A nanobody against a putative Sphingomonadaceae peroxiredoxin

A glutamate stands out on this putative peroxiredoxin from Sphingomonadaceae, placing a negative charge on a helix otherwise rich in alanine and leucine. That helix and its neighbouring loops form the site for a 116-residue nanobody. All structures and binding effects described here are computed, and none has been measured.

Target sequence: MRGLTIVVADVTPERFRTALSLATATAALGARTRIFLQGEAVTLIRPPITAPNDPAHKEAGLPTLAAHYGEALALGVRFTLCQSGLALTGTQPSDYDPETDYAGMISVLAGLGEDRLVIA

Starting nanobody: QVQLQESGGGLVQPGGSLRLSCAASGDISNLFAMGWYRQSPGKQRELVATILVRGGEAHVYSVKGRFTISRENAKNAWYLQMNSLKPEDTGVYYCHAFDSQLIRSWGQGTQVTVSS

A model of the two together, with the target as the first chain:
Amino acid sequence: MRGLTIVVADVTPERFRTALSLATATAALGARTRIFLQGEAVTLIRPPITAPNDPAHKEAGLPTLAAHYGEALALGVRFTLCQSGLALTGTQPSDYDPETDYAGMISVLAGLGEDRLVIA
Amino acid sequence: QVQLQESGGGLVQPGGSLRLSCAASGDISNLFAMGWYRQSPGKQRELVATILVRGGEAHVYSVKGRFTISRENAKNAWYLQMNSLKPEDTGVYYCHAFDSQLIRSWGQGTQVTVSS
């Protein structure tokens, strides 16, 4: 099965939930799955991970944003942060989960291979 | 805070089977994912199989259809049934757990050797 590379450009948590849903489903099907967070979107996975609609999701029996991110990690989804995004937001690798990758767009595309490329 | 103990590794012929077991103890109430990683000689540790408490499984492509992950909640244990073993499956297998604080726990590892 072809892999999936998702570029996350929007800092909106609700759009990121969709990216996580695509990623977790793809990983559960056994395909390589990568998420590349660009610009200010790097903050979406900076702990503590929260979203304003987390209470509504929890009440509905759905994961919070943090739980959804953790499930993606557990399923083997690879998260890559744009290095310019770290500079833009004043964050550094020690702010993030140890299994986080760091690269620019050129490196991500160079490693694309046969992956489907999606922007969320 | 979570302790993991593997068992069931060993030497097996190609085409053979092994069943790995992982028992968890300690502060296990917040685990949301559990699974198995392996490290082959000269390679980085890689995900083999995982299972989510909420539901869902993933297997690395090369083992799909040959390995089955399962869990036994009453014993706080999970298992990796490995069938149709190949020499390339040789490596150290680590059980692994994730808690709700994104803290990873690892076992000590159990050697699996598939002789050619």
């Amino acid at each position: 099965m072809r892999g999936l590379t998702i570029v996350v450009a929007d800092v909106t948590p609700e759009r990121f939930r969709t990216a996580l849903s695509l990623a977790t489903a793809t990983a559960a099907l056994g395909a390589r799955t990568r998420i590349f967070l660009q610009g200010e979107a790097v903050t979406l996975i900076r702990p503590p991970i929260t979203a304003p609609n987390d209470p509504a999701h929890k009440e509905a029996g759905l994961p919070t944003l943090a739980a959804h991110y953790g499930e993606a990690l557990a399923l083997g989804v690879r998260f890559t942060l744009c290095q310019s995004g770290l500079a833009l937001t004043g964050t550094q690798p020690s702010d993030y989960d140890p299994e986080t990758d760091y690269a620019g767009m050129i490196s991500v595309l160079a490693g694309l291979g046969e992956d489907r490329l999606v922007i969320a | 805070q979570v302790q993991l103990q593997e068992s069931g590794g060993g030497l097996v012929q190609p085409g053979g089977s092994l069943r790995l077991s992982c028992a968890a103890s300690g502060d296990i109430s917040n685990l949301f994912a559990m699974g198995w990683y392996r490290q082959s000689p000269g390679k980085q540790r890689e995900l083999v199989a995982t299972i989510l408490v909420r539901g869902g499984e993933a297997h690395v492509y090369s083992v799909k259809g040959r390995f089955t992950i399962s869990r036994e909640n009453a014993k706080n244990a999970w298992y990796l049934q490995m069938n149709s073993l190949k020499p390339e499956d040789t490596g150290v297998y680590y059980c692994h757990a994730f808690d709700s604080q994104l803290i990873r726990s690892w076992g000590q590892g159990t050697q699996v050797t598939v002789s050619s």

Residues are numbered sequentially along each chain, without an antibody numbering scheme. The glutamate is the target's Glu71, and it forms a salt bridge with Arg54 in the nanobody's CDR2. In the same loop, Leu52 rests against target Glu71 and Leu75, and Thr50 hydrogen-bonds to the backbone of target Ala74. Phe32 of CDR1 covers target Gly70 and Glu71. From CDR3, Phe98 meets target Leu73 and Ala74, Leu102 meets target Tyr69, and Arg104 pairs with target Asp97. Each step mutates the template, the best nanobody so far, and is compared with it.

1. Phe32→His, in CDR1, is predicted to bind worse. The phenyl ring lies over target Gly70 and Glu71, whereas the imidazole touches Ala67 instead. A smaller, more polar ring is probably a poorer cover for the helix surface that the glycine leaves open.

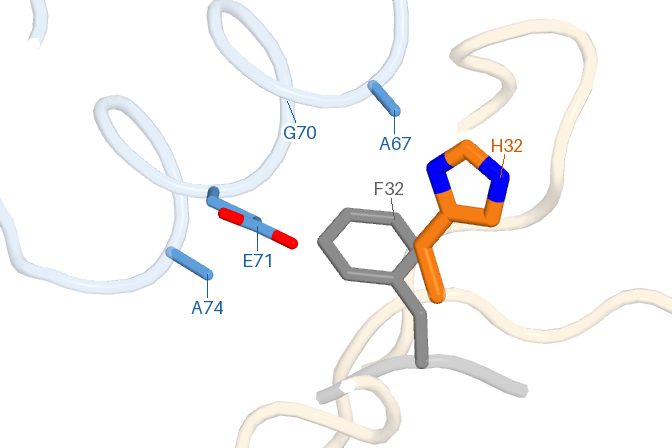
Phe32→His near target Ala67, Gly70 and Glu71, with the old side chain gray, the new one orange and target residues blue. Only one of the repeated predictions is pictured each time, with dashes for its possible hydrogen bonds; a bond that most other predictions lack is treated as absent in the text.

2. With Phe32→Ser/Arg104→Asn, the nanobody is predicted to bind far worse, and it cannot be placed reliably on the target. Serine removes the CDR1 ring, while asparagine removes the CDR3 charge that pairs with target Asp97. Either loss could be responsible.

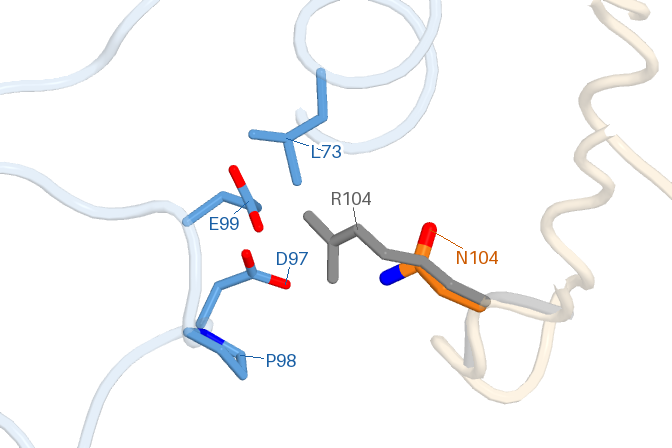
Arg104→Asn, laid onto the template's pose, near target Asp97 and Glu99.

3. Thr50→Phe/Ala58→Gly, both in CDR2, is predicted to bind far worse, with no dependable docking. Phenylalanine is bulky and lacks the hydroxyl that threonine can offer the backbone of target Ala74. Ala58 only grazes target Ala27, Ala28 and Leu75, but a glycine there might loosen the loop, so the cause is unresolved.

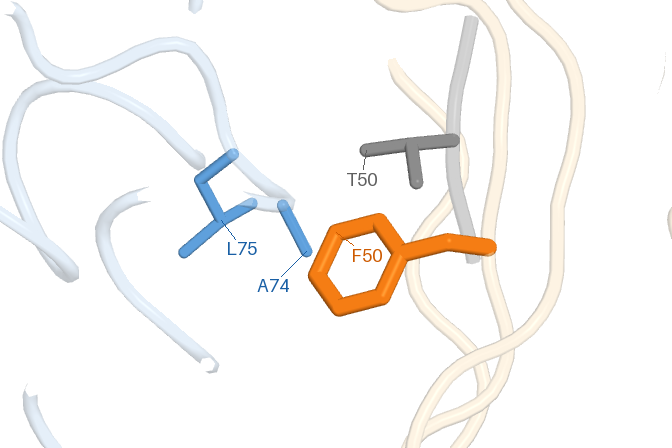
Thr50→Phe beside target Ala74 and Leu75.

4. The CDR2 mutation Arg54→Ser yields a variant predicted to bind worse. Arginine reaches target Pro63 and forms the salt bridge with Glu71, which serine merely brushes. The binder's Thr50 also lets go of target Ala74 and Leu75, while framework Tyr61 gains contact with target Ala28 and Leu75. The long, charged side chain seems to help seat the whole loop.

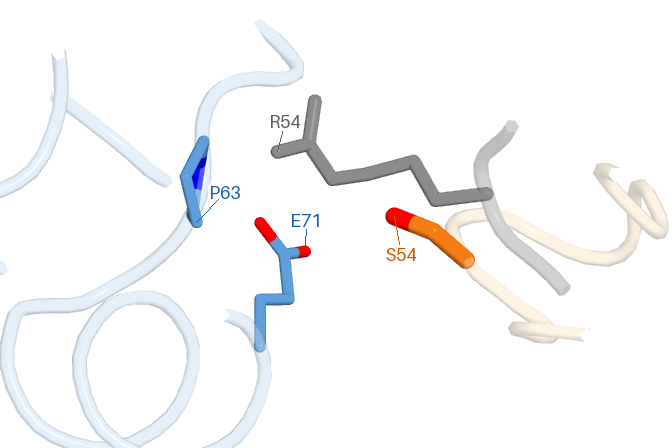
Arg54→Ser with target Pro63 and Glu71.

5. Phe32→Gln/Arg104→Asn is predicted to bind far worse, and its position on the target is uncertain. Glutamine is longer than the serine of step 2, yet does not rescue the pair. Both variants lose the ring over target Gly70 and the salt bridge to Asp97, so the two effects remain entangled.

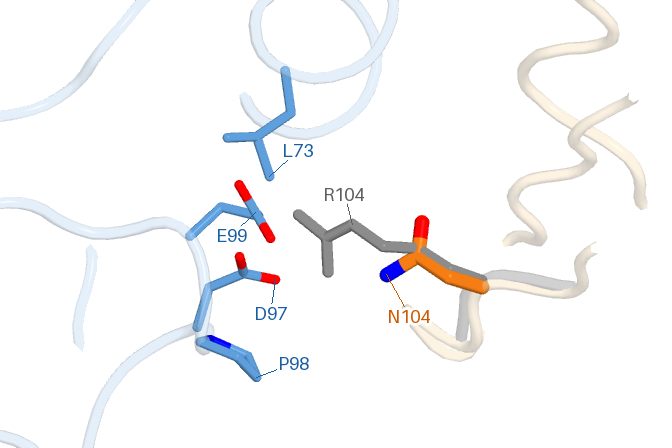
Arg104→Asn, overlaid on the template's pose, with target Leu73, Asp97 and Glu99.

6. For Leu52→Asn/Leu102→Ser, the prediction is far worse binding, without a credible complex. The CDR2 leucine lies against target Glu71 and Leu75, and the CDR3 leucine against Tyr69. Short polar replacements plausibly give up hydrophobic burial in both places, though their shares are unknown.

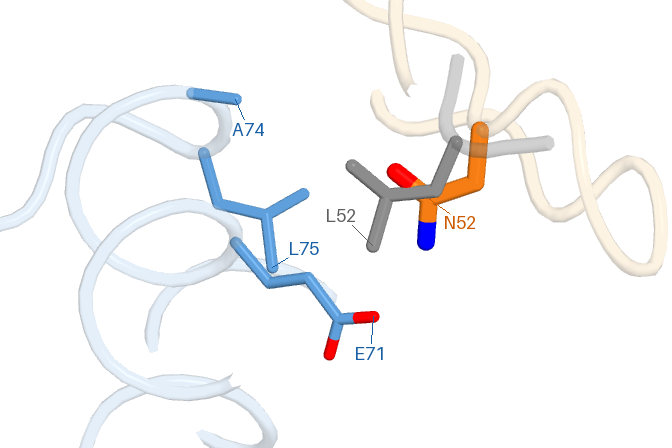
Leu52→Asn, laid onto the template's pose, near target Glu71, Ala74 and Leu75.

7. Arg104→His, in CDR3, is predicted to bind worse. The salt bridge to target Asp97 becomes a hydrogen bond, and the contact with Glu99 disappears. The binder's Phe32 and Phe98 also trade some of their partners along the helix. Shorter and mostly neutral, histidine is likely a weaker match for this acidic loop.

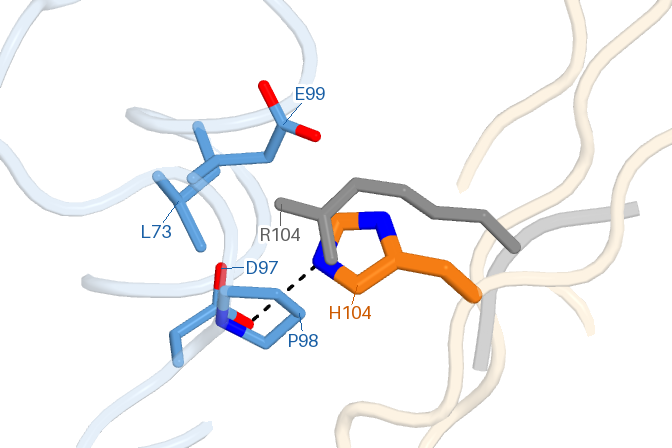
Arg104→His facing target Asp97 and Glu99.

8. A nanobody carrying Thr50→Trp is predicted to bind far worse and finds no convincing placement. Here position 50 changes alone. Threonine fits closely against target Ala74 and Leu75, where an indole probably has no room and cannot reproduce the hydrogen bond to the backbone.

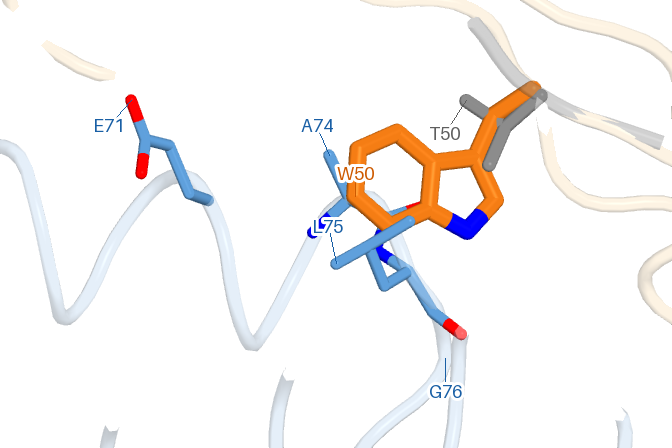
Thr50→Trp, laid onto the template's pose, beside target Ala74, Leu75 and Gly76.

9. Arg54→Trp/Ala58→Tyr is predicted to bind far worse, with no reliable arrangement of the two chains. Tryptophan cannot replace the salt bridge to target Glu71, and tyrosine adds bulk where alanine just reaches target Ala27, Ala28 and Leu75. Lost charge, crowding or both may contribute.

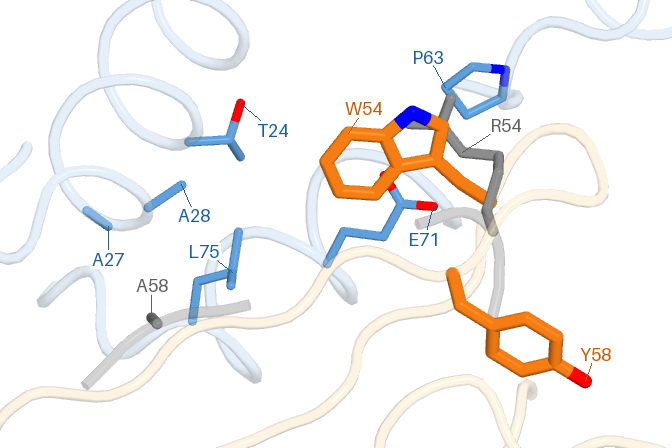
Arg54→Trp/Ala58→Tyr, laid onto the template's pose, among target Ala27, Ala28, Pro63, Glu71 and Leu75.

10. Thr50→Glu is predicted to bind far worse, again without a trustworthy complex. A carboxylate cannot donate a hydrogen bond to the backbone of target Ala74 and would be costly to bury beside Leu75. Together with the aromatic variants, this suggests that position 50 needs a small, uncharged hydrogen-bond donor.

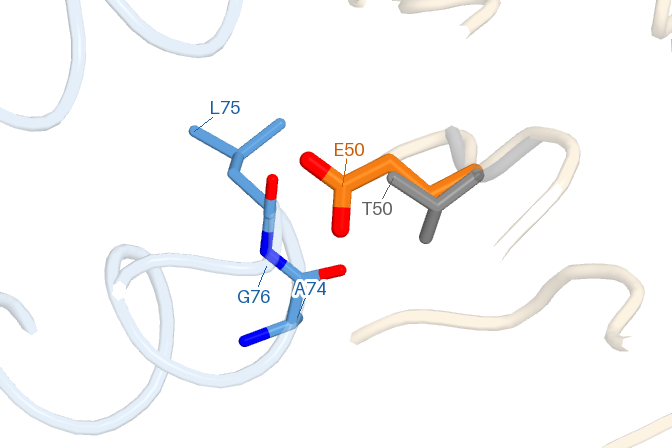
Thr50→Glu, laid onto the template's pose, near target Ala74, Leu75 and Gly76.

11. Phe32→Gly/Leu102→Trp is predicted to bind about as well as the template, which is retained. Glycine makes no lasting contact, but the pose shifts and the CDR3 tryptophan covers target Ala66, Ala67, Gly70 and Glu71 in place of Tyr69. The binder's Trp106 reaches target Glu99, and its Thr50 leaves target Leu75. One loop's aromatic ring appears to stand in for the other's.

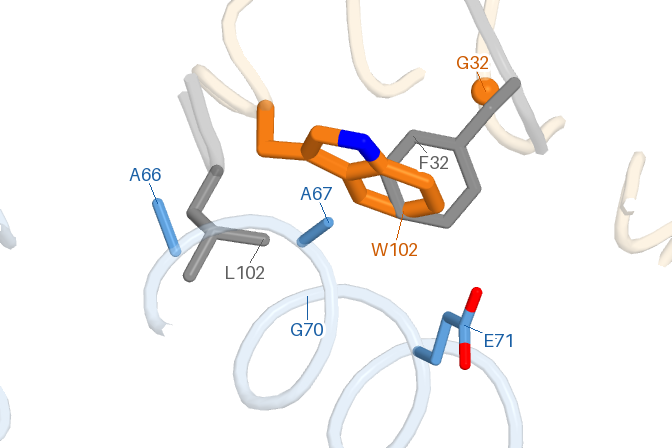
Phe32→Gly/Leu102→Trp with target Ala66, Ala67, Gly70 and Glu71, the old binder laid onto the new pose.

12. Asp99→Ser, in CDR3, is predicted to bind better and becomes the template. Neither side chain touches the target consistently, so the contacts do not explain the gain. Removing a negative charge near an acidic site might help, as might a change in the loop's preferred shape.

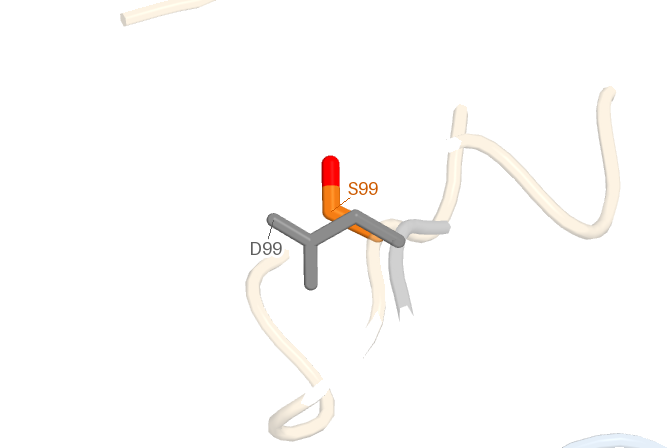
Asp99→Ser, with no target residue close enough to be drawn.

13. Leu52→Phe, made on the Ser99 template, is predicted to bind far worse. The ring still meets target Glu71 and Leu75, but the pose moves. The binder's Thr50 loses its hold on target Ala74 and Leu75, and its Leu102 parts from target Leu73. The larger side chain probably pushes CDR2 out of its close fit.

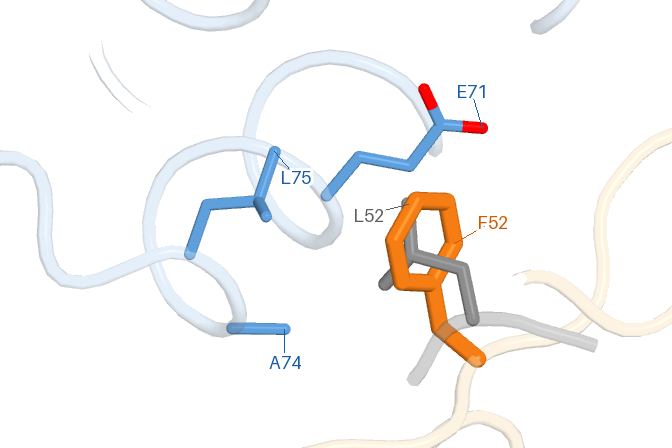
Leu52→Phe against target Glu71, Ala74 and Leu75.

14. With Phe98→Ile in CDR3, the nanobody is predicted to bind worse. Isoleucine keeps the contacts with target Leu73 and Ala74, and the visible losses lie in CDR2. There Thr50 releases target Ala74 and Leu75, and Arg54 leaves target Pro63. The smaller, branched residue may alter how the nanobody sits on the helix in this template.

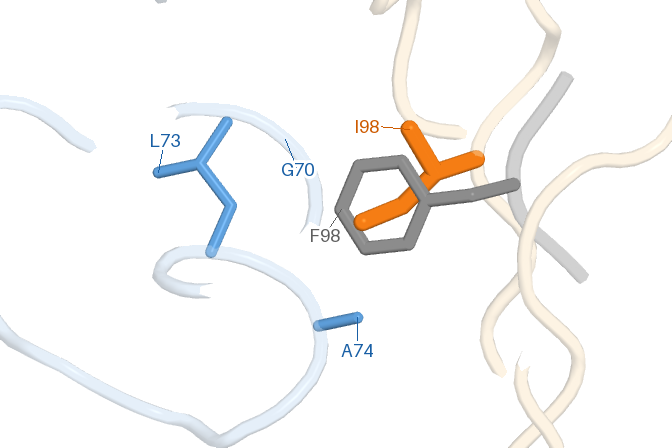
Phe98→Ile next to target Gly70, Leu73 and Ala74.

15. Gly55→Arg, in CDR2, is predicted to bind far worse. Glycine has no regular partner on the target, whereas arginine forms a salt bridge with Glu71. However, the pose shifts and the binder's Thr50 loses contact with target Leu75. The new ion pair may come at the expense of the existing fit.

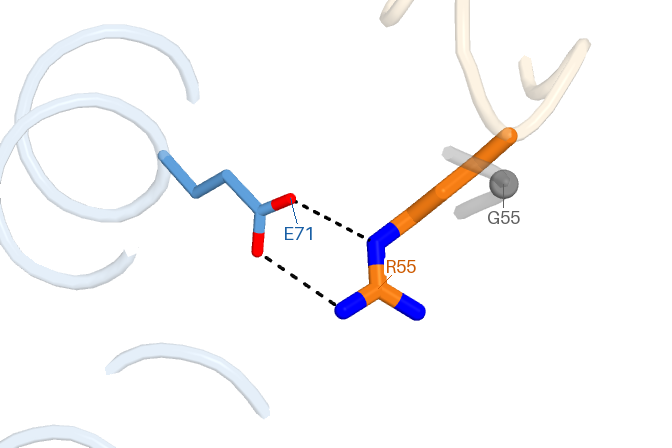
Gly55→Arg with target Glu71.

16. The CDR2 pair Leu52→Ile/Arg54→Gly is predicted to bind far worse. Isoleucine touches target Ala74 and Leu75 but not Glu71, and glycine gives up both Pro63 and the salt bridge. As in step 4, the binder's Thr50 disengages and its Tyr61 meets target Ala28 and Leu75. That resemblance implicates the missing arginine, although isoleucine may add to the loss.

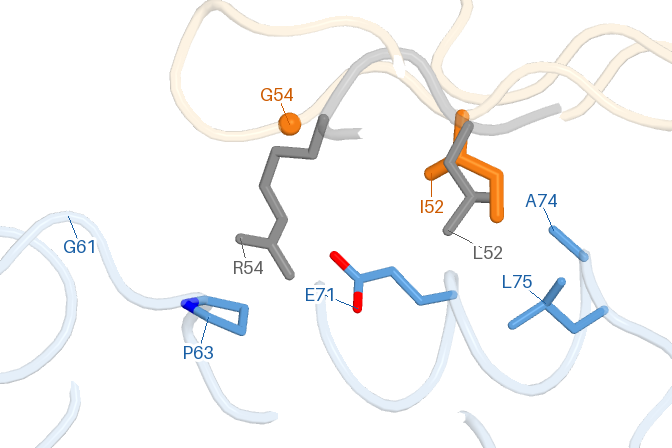
Leu52→Ile/Arg54→Gly near target Pro63, Glu71, Ala74 and Leu75.

17. Gly55→Arg/Phe98→Ile is predicted to bind better and becomes the template, although each mutation alone is unfavourable in the same background. Arg55 now has no persistent target contact, and Ile98 still meets target Leu73 and Ala74. The binder's Thr50 keeps its hydrogen bond and fits more closely against target Ala74. Its Phe32 moves from target Gly70 and Glu71 to Ala66 and Ala67, while its Leu102 leaves target Leu73. The gain belongs to the pair, and the contacts do not fully explain it.

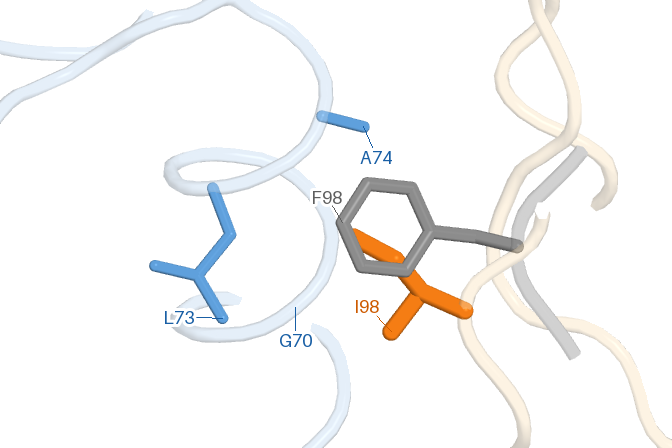
Phe98→Ile alongside target Gly70, Leu73 and Ala74.

The best design overall carries Gly55→Arg/Phe98→Ile/Asp99→Ser. It is predicted to bind far better than the starting nanobody, and its interface is modelled with confidence.

Final nanobody: QVQLQESGGGLVQPGGSLRLSCAASGDISNLFAMGWYRQSPGKQRELVATILVRRGEAHVYSVKGRFTISRENAKNAWYLQMNSLKPEDTGVYYCHAISSQLIRSWGQGTQVTVSS

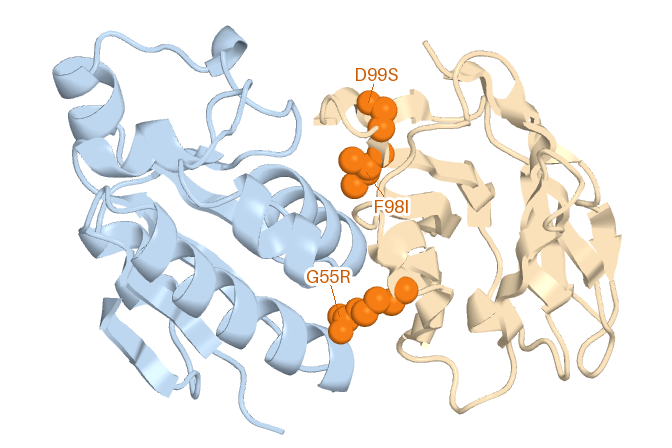
The whole final complex, with the target pale blue, the binder pale orange and the side chains that differ from the start as orange spheres.

The predictions favour a binder that fits closely around target Ala74 and Leu75. Threonine at binder position 50 supplies the backbone hydrogen bond and leucine at 52 the nonpolar cover, while Leu47, His59 and Tyr61 also surround the target leucine in the final model. Arginines are favoured at binder positions 54 and 104, pairing with target Glu71 and Asp97. Hydrophobic residues suit position 98, against target Leu73 and Ala74, and position 102, against target Ile49 and Tyr69. The helix from target Ala66 to Glu71 appears to want an aromatic cover, from Phe32 or, in a shifted pose, from Trp102. Away from direct contact, serine is preferred to aspartate at binder position 99.

The predictions argue against bulk or negative charge at position 50, phenylalanine at 52, and shortening either salt-bridging arginine. They also disfavour introducing Arg55 or Ile98 alone, since these help only together. On this target, an added contact appears less valuable than keeping CDR2 seated against the helix.